The site considered here poses a problem of mixed chemistry. Aromatic and aliphatic side chains lie among arginines, glutamines and exposed backbone groups, so a binder must cover nonpolar surface without stranding the polar groups beside it. The target is 9562_t:CDS:1 from Paraglomus, and the sequence used may represent one domain of it. All structures and effects on binding described here are predicted by computation, and none is measured.

Target sequence: MEKWSSREDKALVKLYSVCGFQWITISHMLGTKSAYQCAQRWRNALQPGINTNSFTLFEREAVKELYCIHGARWSRISSCLPGRTPEMVKAVWEQMQAEERIRVQMSIQKLLN

Starting binder sequence: SYIEKVINDLKGLLKEVKELIEKKKKEVAEGDEEAKEELEELEKLKKQIEEALKEYEKAKKKGDKEGLKRVQKRAIYLFNMGFNIADAIQ

Structure prediction before any mutation:
């Protein structure tokens, strides 16, 4: 992944507000990144409404339910969770699986005592 | 050149579309009905991109300046719209 400076990020946001999804134009005006790189940066980091706060209990339960329906289709799941990217959904799922593994281990130890 | 940069970006998108197609084929094999519609849309996008890349090479080989202008406009459109389609499906 190409490094993005704070200045480049701010310029991309401003250019998007003027041009919309015209990535080729945005890239030309930005001058330092390809259209593909601009589009990816917007998709993964910069678009308005990305919620960087911890997942709520409601969101965690929604991820569990959506995973039962869709499996590991992170983009599909994230489309149901305002402000959450596929990468964020995958990360929280993996965290929840790790927590469940610990919970099961503690339950087993309790039984053995 | 500008058109070369546009064509390179379009080639990058084509690679992503091909990867998504393979992912969607597996989902269809697993019985996902929604993936069928998504796969059809991706296959149409792939075909359009491949046709534009062919037209670019043809126009470039012939020195067809008017053809290059037409291909440039099409490639810009395909990249901008195609990336958004792939993103929505991903």
């Amino acid at each position: 992944m190409e490094k993005w400076s704070s200045r480049e990020d701010k310029a991309l946001v401003k250019l998007y507000s003027v041009c919309g999804f015209q990535w080729i134009t945005i890239s030309h005006m930005l001058g330092t990144k390809s259209a593909y790189q601009c589009a990816q940066r917007w998709r993964n980091a910069l678009q308005p409404g990305i919620n960087t706060n911890s997942f709520t209990l409601f969101e965690r339960e929604a991820v569990k339910e959506l995973y039962c329906i869709h499996g590991a289709r992170w983009s599909r799941i994230s489309s149901c969770l305002p402000g959450r990217t596929p990468e964020m959904v995958k990360a929280v799922w993996e965290q929840m699986q790790a927590e469940e593994r610990i919970r099961v281990q503690m339950s087993i130890q309790k039984l053995l005592n | 050149s500008y058109i070369e940069k546009v064509i390179n970006d379009l080639k990058g998108l084509l690679k992503e579309v091909k990867e998504l197609i393979e992912k969607k084929k597996k989902e269809v094999a697993e019985g996902d009905e929604e993936a069928k519609e998504e796969l059809e849309e991706l296959e149409k996008l792939k075909k359009q991109i491949e046709e534009a890349l062919k037209e670019y090479e043809k126009a470039k080989k012939k020195g067809d300046k008017e053809g290059l202008k037409r291909v440039q406009k099409r490639a810009i459109y395909l990249f901008n719209m195609g990336f958004n389609i792939a993103d929505a499906i991903q």

The binder is a 90-residue minibinder with three helices, and at the outset it has no reliably predicted position on the target. In each round, a script edits the working design, meaning the best design so far, and the result is compared with it. Edits always refer to binder residues.

## Round 1: D9V

D9V, in helix 1, is predicted to be deleterious. The edit exchanges a carboxylate for a branched hydrocarbon that cannot accept hydrogen bonds. Neither version docks reliably, so no particular contact accounts for the decline. D9 stays.

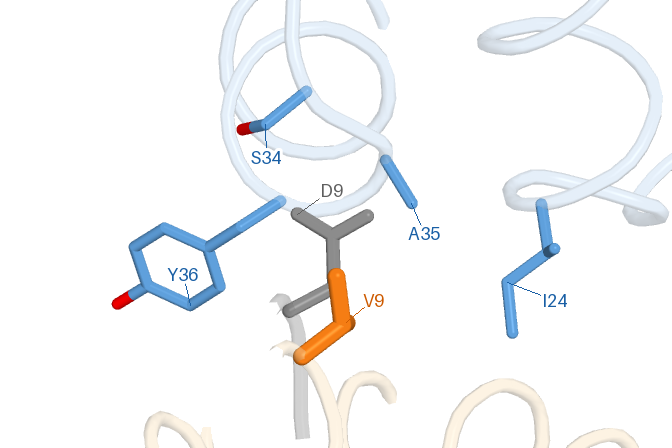
D9V is shown near target I24, S34, A35 and Y36, with the old side chain in gray, the new one in orange and target residues in blue, as in all close-ups. Dashes in these pictures mark polar contacts in a single prediction; some don't hold up in repeat predictions, and the text doesn't count them.

## Round 2: F79V

The helix 3 edit F79V is predicted to be deleterious. Valine offers much less nonpolar surface than phenylalanine and suits a helix less well. Either change could matter, but with both placements uncertain the cause is unresolved. F79 is retained.

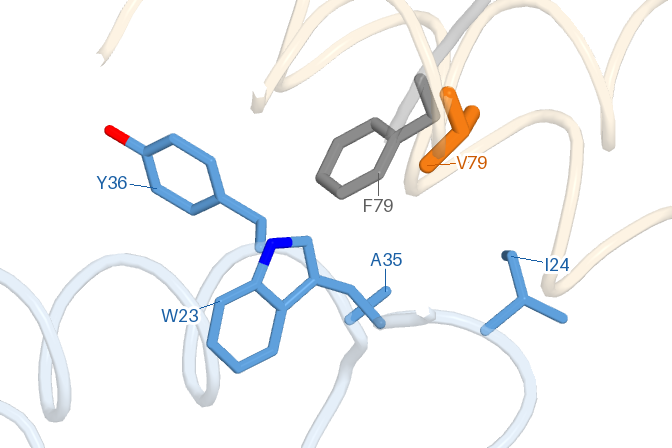
F79V is shown with target W23, I24, A35 and Y36.

## Round 3: D9I and E27D

Together, D9I and E27D in helix 1 are predicted to be deleterious. Position 9 again loses its charge to a branched hydrocarbon, while position 27 keeps its charge on a shorter side chain. The result resembles that of D9V, but the edits are not separated and no dependable interface emerges. Both are dropped.

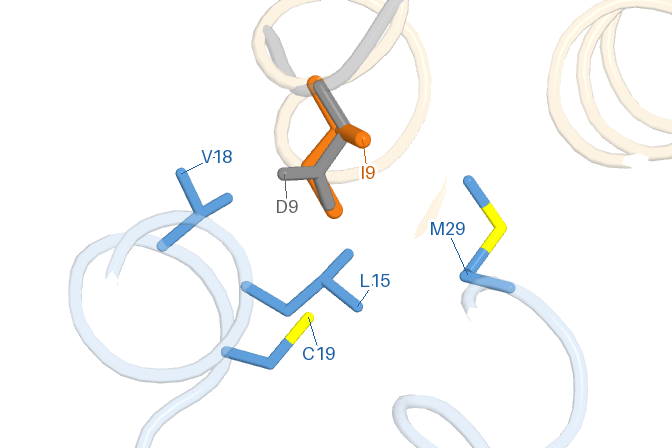
D9I is shown with target L15, V18, C19 and M29, with the old binder superposed on the new pose.

## Round 4: Q90A

Q90A, at the binder's C-terminus, is predicted to be neutral. Trimming the glutamine to a methyl group removes an amide from a probably flexible chain end and leaves the docking as uncertain as before. The working design keeps Q90.

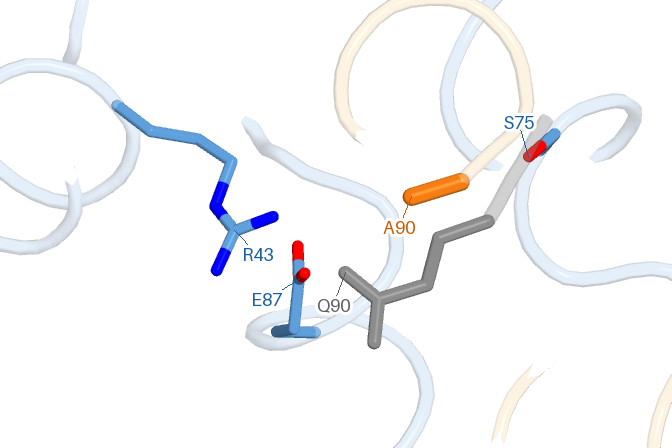
Q90A is shown with target R43, S75 and E87.

## Round 5: D32E and F83M

The predicted effect of D32E with F83M is neutral. Both edits are conservative: a loop carboxylate gains a methylene, and a ring in helix 3 becomes a flexible but still hydrophobic chain. Contacts cannot be assigned before or after, and neither edit is adopted.

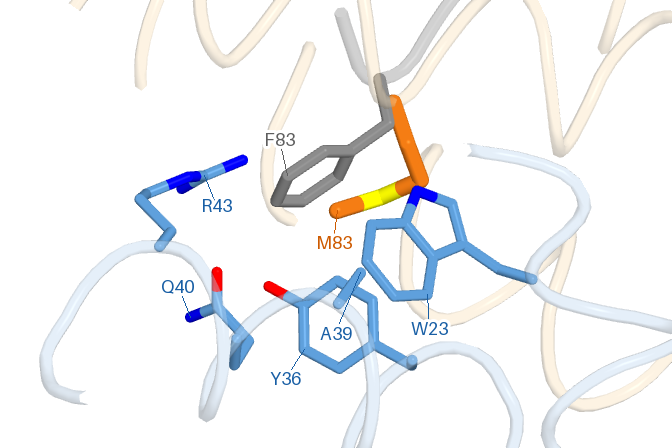
F83M is shown with target W23, Y36, A39, Q40 and R43.

## Round 6: I76V

I76V, in helix 3, is predicted to be neutral. The variant does take up a defined position, with V76 resting against target I24 in a natural pairing of aliphatic groups. That contact brings no clear overall gain, and I76 remains.

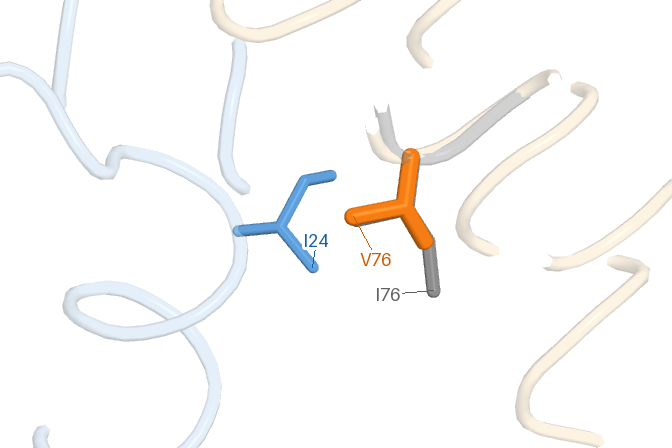
I76V is shown with target I24, with the old binder superposed on the new pose.

## Round 7: Y2L

At the start of helix 1, Y2L is predicted to be neutral. Leucine preserves hydrophobic bulk while giving up the ring and hydroxyl. Because neither design settles on the target, this says little about what the position prefers. Y2 stays.

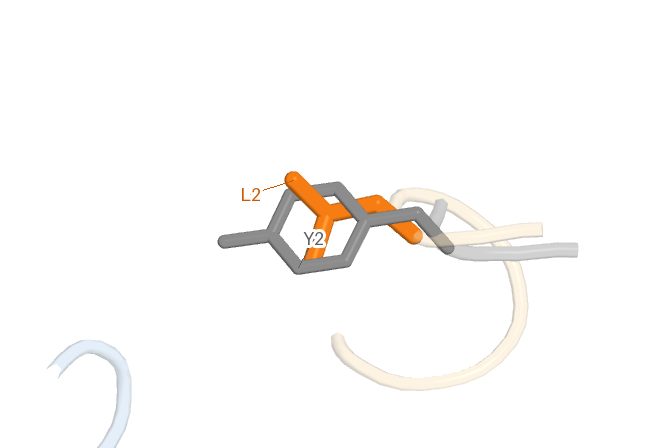
Y2L is shown with the old binder superposed on the new pose and no target residue near enough to draw.

## Round 8: E30K

E30K is also predicted to be neutral. It reverses a charge at the end of helix 1, which could matter near an arginine-bearing surface, but the binder has no trustworthy placement with either charge. The edit is set aside.

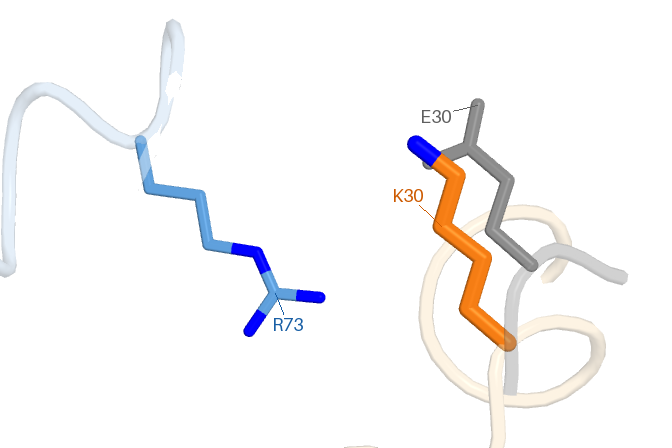
E30K is shown with target R73.

## Round 9: N84S

For N84S, in helix 3, the prediction is neutral. A short amide gives way to a still shorter hydroxyl, and no target partner can be identified with confidence for either. The starting sequence remains the working design.

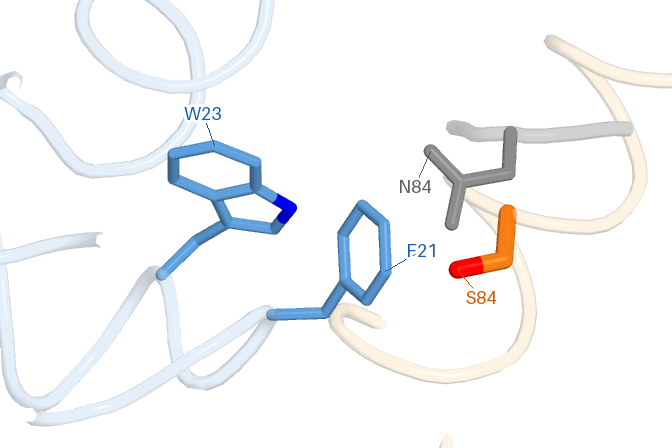
N84S is shown with target F21 and W23.

## Round 10: F83D

F83D is predicted to be deleterious. Both complexes are poorly defined, so the explanation rests on chemistry. Methionine was tolerated here alongside D32E, whereas aspartate is short and charged, which suggests that this helix 3 position needs hydrophobic bulk. F83 is kept.

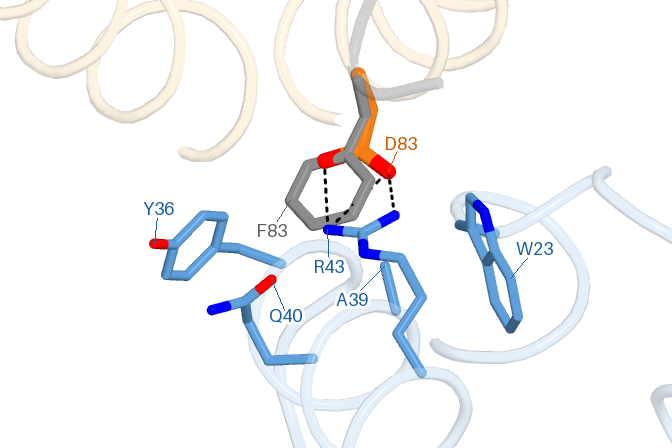
F83D is shown with target W23, Y36, A39, Q40 and R43.

## Round 11: D87S

D87S, near the end of helix 3, is predicted to be beneficial. The previously unplaced binder now adopts a defined pose, in which S87 forms a hydrogen bond with target R43. Aspartate might seem the better partner for arginine, but a small, uncharged hydroxyl may fit more easily and cost less to strip of water. D87S enters the working design.

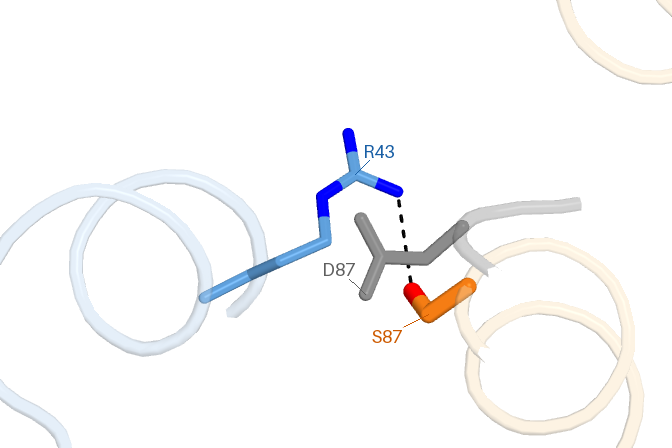
D87S is shown with target R43.

## Round 12: N80V and F83N

Combining N80V and F83N, both in helix 3, is predicted to be strongly deleterious. In the working design, N80 lies against target Q22 and hydrogen-bonds to it and to the backbone of W23 and I24. Binder F83 presses against target Y36, A39, Q40 and R43.

The variant loses its defined pose. Valine cannot reproduce the side-chain hydrogen bonds, and asparagine cannot cover the surface that the ring does, so either edit could be responsible. Neither is kept.

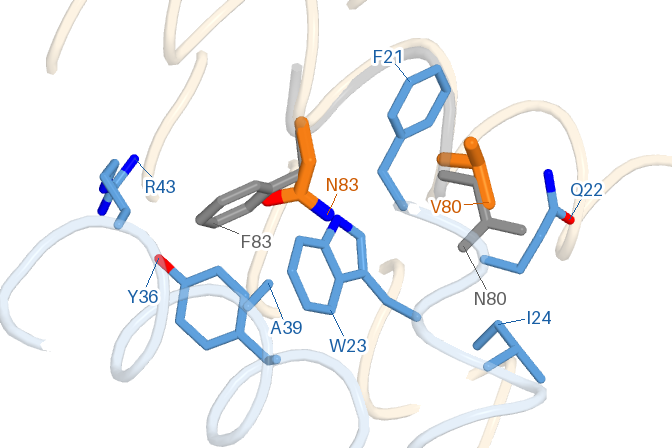
N80V and F83N are shown with target F21, Q22, W23, I24, Y36, A39 and R43, with the variant superposed on the earlier design's pose.

## Round 13: N84Q

N84Q is predicted to be beneficial. N84 in helix 3 lies against target F21, and Q84 preserves that contact while adding a hydrogen bond to target W23. The extra methylene probably brings the amide within reach, a gain that the shorter serine of round 9 would be unlikely to offer. Q84 is carried forward with S87.

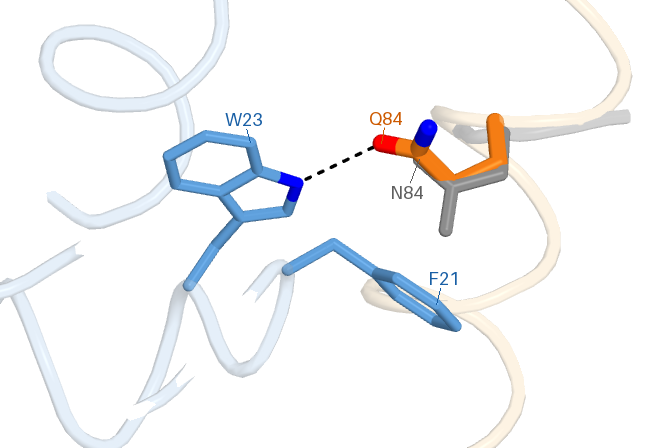
N84Q is shown with target F21 and W23.

## Round 14: F83D

Applied to the current working design, F83D is predicted to be strongly deleterious. The F83 ring sits among target W23, Y36, A39, Q40 and R43, and with aspartate in its place the binder no longer docks reliably. This single edit isolates the importance of position 83. A possible charge pairing with R43 apparently cannot make up for the lost nonpolar surface, and F83 stays.

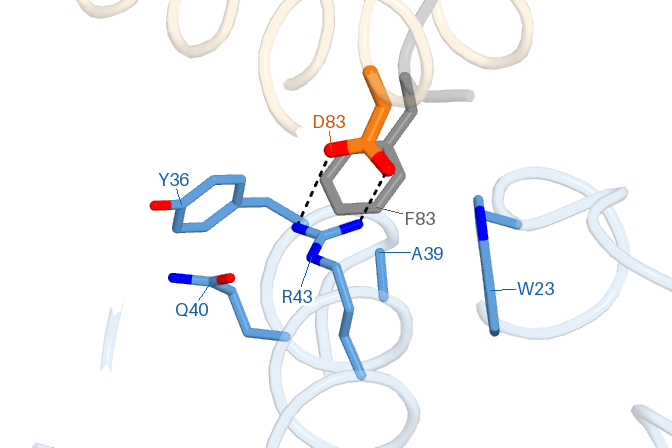
F83D is shown with target W23, Y36, A39, Q40 and R43.

## Round 15: N80L and S87E

The helix 3 pair N80L and S87E is predicted to be strongly deleterious. Before the edits, N80 contacts target Q22 and hydrogen-bonds to the backbone of W23 and I24, while S87 hydrogen-bonds to target R43. Afterward, no stable placement is found.

Leucine is close to asparagine in size but has no polar group to offer the target backbone. Glutamate restores a negative charge where aspartate fared worse than serine. Both are plausible causes, and both edits are discarded.

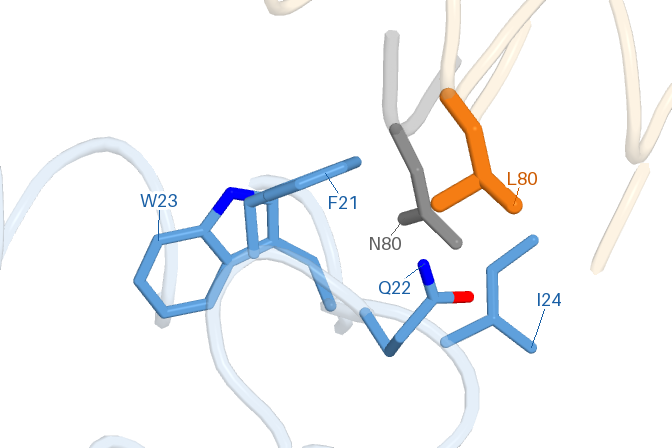
N80L is shown with target F21, Q22, W23 and I24.

## Round 16: G12A and M81F

G12A and M81F are jointly predicted to be beneficial. In helix 1, G12 only grazes target Y36, whereas A12 sets a methyl group against it. Alanine also generally stabilizes a helix relative to glycine. In helix 3, F81 takes over the contact that M81 makes with target F21, substituting a rigid ring for a flexible chain.

Both edits could tighten the fit against aromatic side chains, and their contributions cannot be separated. Both join the working design.

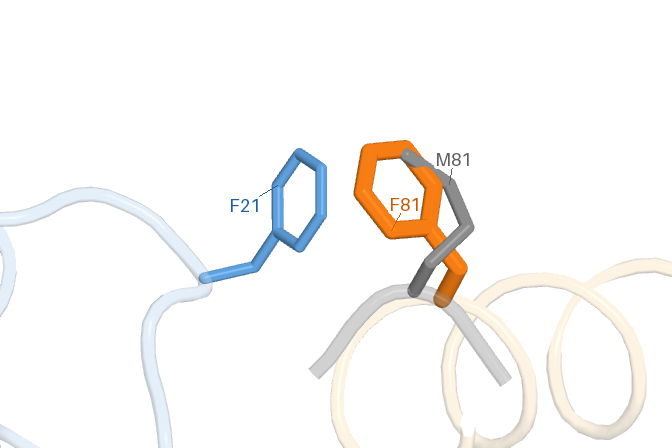
M81F is shown with target F21.

## Round 17: E27Q

E27Q, in helix 1, is predicted to be neutral. E27 lies against target R73, while the uncharged Q27 makes no persistent contact with the target. Losing the interaction costs little, which suggests that it is peripheral. The working design keeps E27.

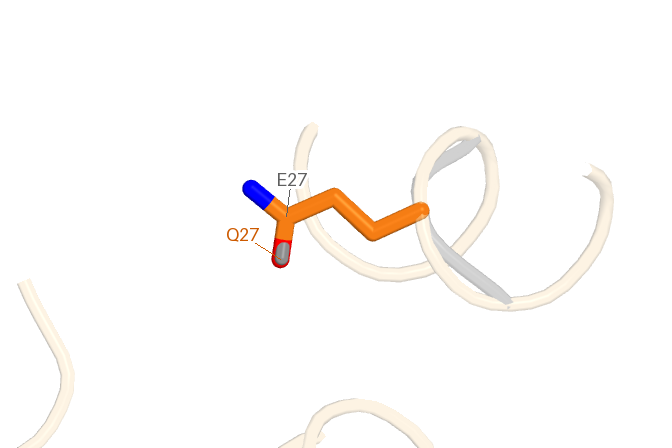
E27Q is shown with the old binder superposed on the new pose and no target residue near enough to draw.

## Round 18: E27D and E34K

Taken together, E27D and E34K are predicted to be neutral. D27 forms a salt bridge with target R73, which E27 simply rests against. In helix 2, E34 has a salt bridge with target R76, and the positively charged K34 has no lasting target contact. The gain and loss may cancel, or both bridges may contribute little, as is common for exposed ion pairs. Neither edit is adopted.

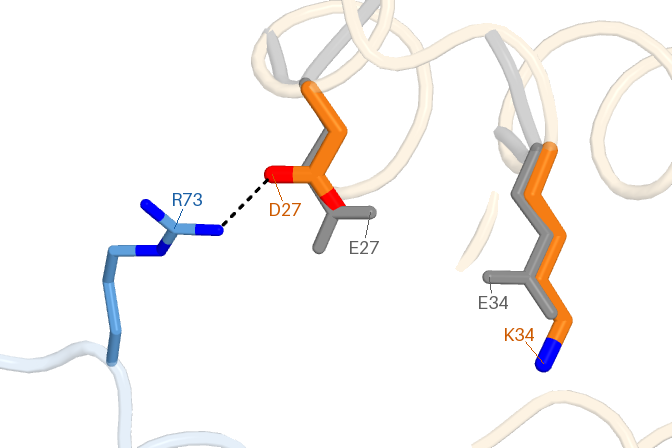
E27D and E34K are shown with target R73, with the old binder superposed on the new pose.

## Round 19: L13I and F79Y

L13I with F79Y is predicted to be strongly deleterious. L13 in helix 1 makes only glancing contact with target Y36, while F79 in helix 3 nestles against target W23, I24, A35 and Y36. The variant has no well-defined position on the target.

The tyrosine hydroxyl may be crowded or left unpaired in this largely nonpolar patch, and the branching of isoleucine may disturb the binder's own helix packing. The round does not distinguish these possibilities, and both edits are rejected.

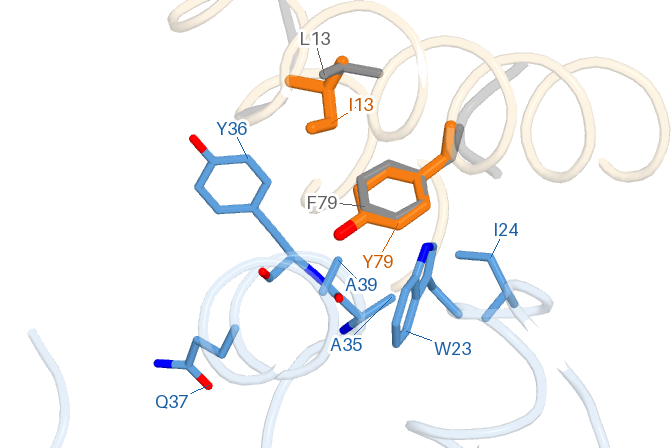
F79Y and L13I are shown with target W23, I24, A35, Y36, Q37 and A39, with the variant superposed on the earlier design's pose.

## The resulting design

The best design is the one from round 16, carrying G12A, M81F, N84Q and D87S. It is predicted to be far better than the start, and its interface is modelled with confidence.

Final binder sequence: SYIEKVINDLKALLKEVKELIEKKKKEVAEGDEEAKEELEELEKLKKQIEEALKEYEKAKKKGDKEGLKRVQKRAIYLFNFGFQIASAIQ

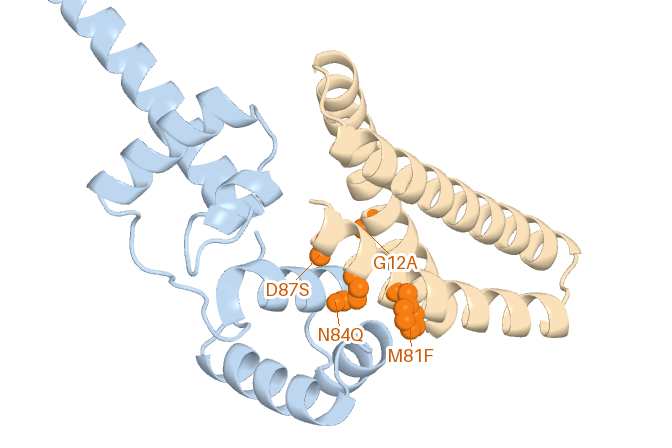
The whole final complex is shown with the target in pale blue, the binder in pale orange and the side chains that differ from the start as orange spheres.

## What the predictions favor

Helix 3 carries the center of the modelled interface. The predictions favor phenylalanine at binder position 79, against target W23, I24, A35 and Y36, and at 83, against target Y36, A39, Q40 and R43. Valine at 79 and aspartate at 83 are disfavored on their own, while tyrosine at 79 and asparagine at 83 are suspect from paired edits. Binder F81 covers target F21, and binder Y2, V6 and I76 gather around target I24.

The polar positions appear to need the right reach. Binder N80 hydrogen-bonds to the target backbone at W23 and I24, and both variants with a hydrocarbon there fare much worse, though each carries another edit. Glutamine is favored at 84 to reach target W23, and serine is favored over an acidic residue at 87, facing target R43.

On helix 1, D9 hydrogen-bonds to target S34 and the backbone of A35 and Y36, which may explain why the variants with valine or isoleucine there do worse. Binder A12 lies against target Y36, and the untested E16 hydrogen-bonds to that tyrosine and forms a salt bridge with target R43. The outer contacts of binder E27 and E34 with target R73 and R76 seem less important.

Overall, the predictions favor aromatic rings on the target's nonpolar patches, bordered by polar side chains of suitable length. They argue against shrinking those rings, replacing backbone-binding groups with hydrocarbons, or adding an acid simply because an arginine is nearby.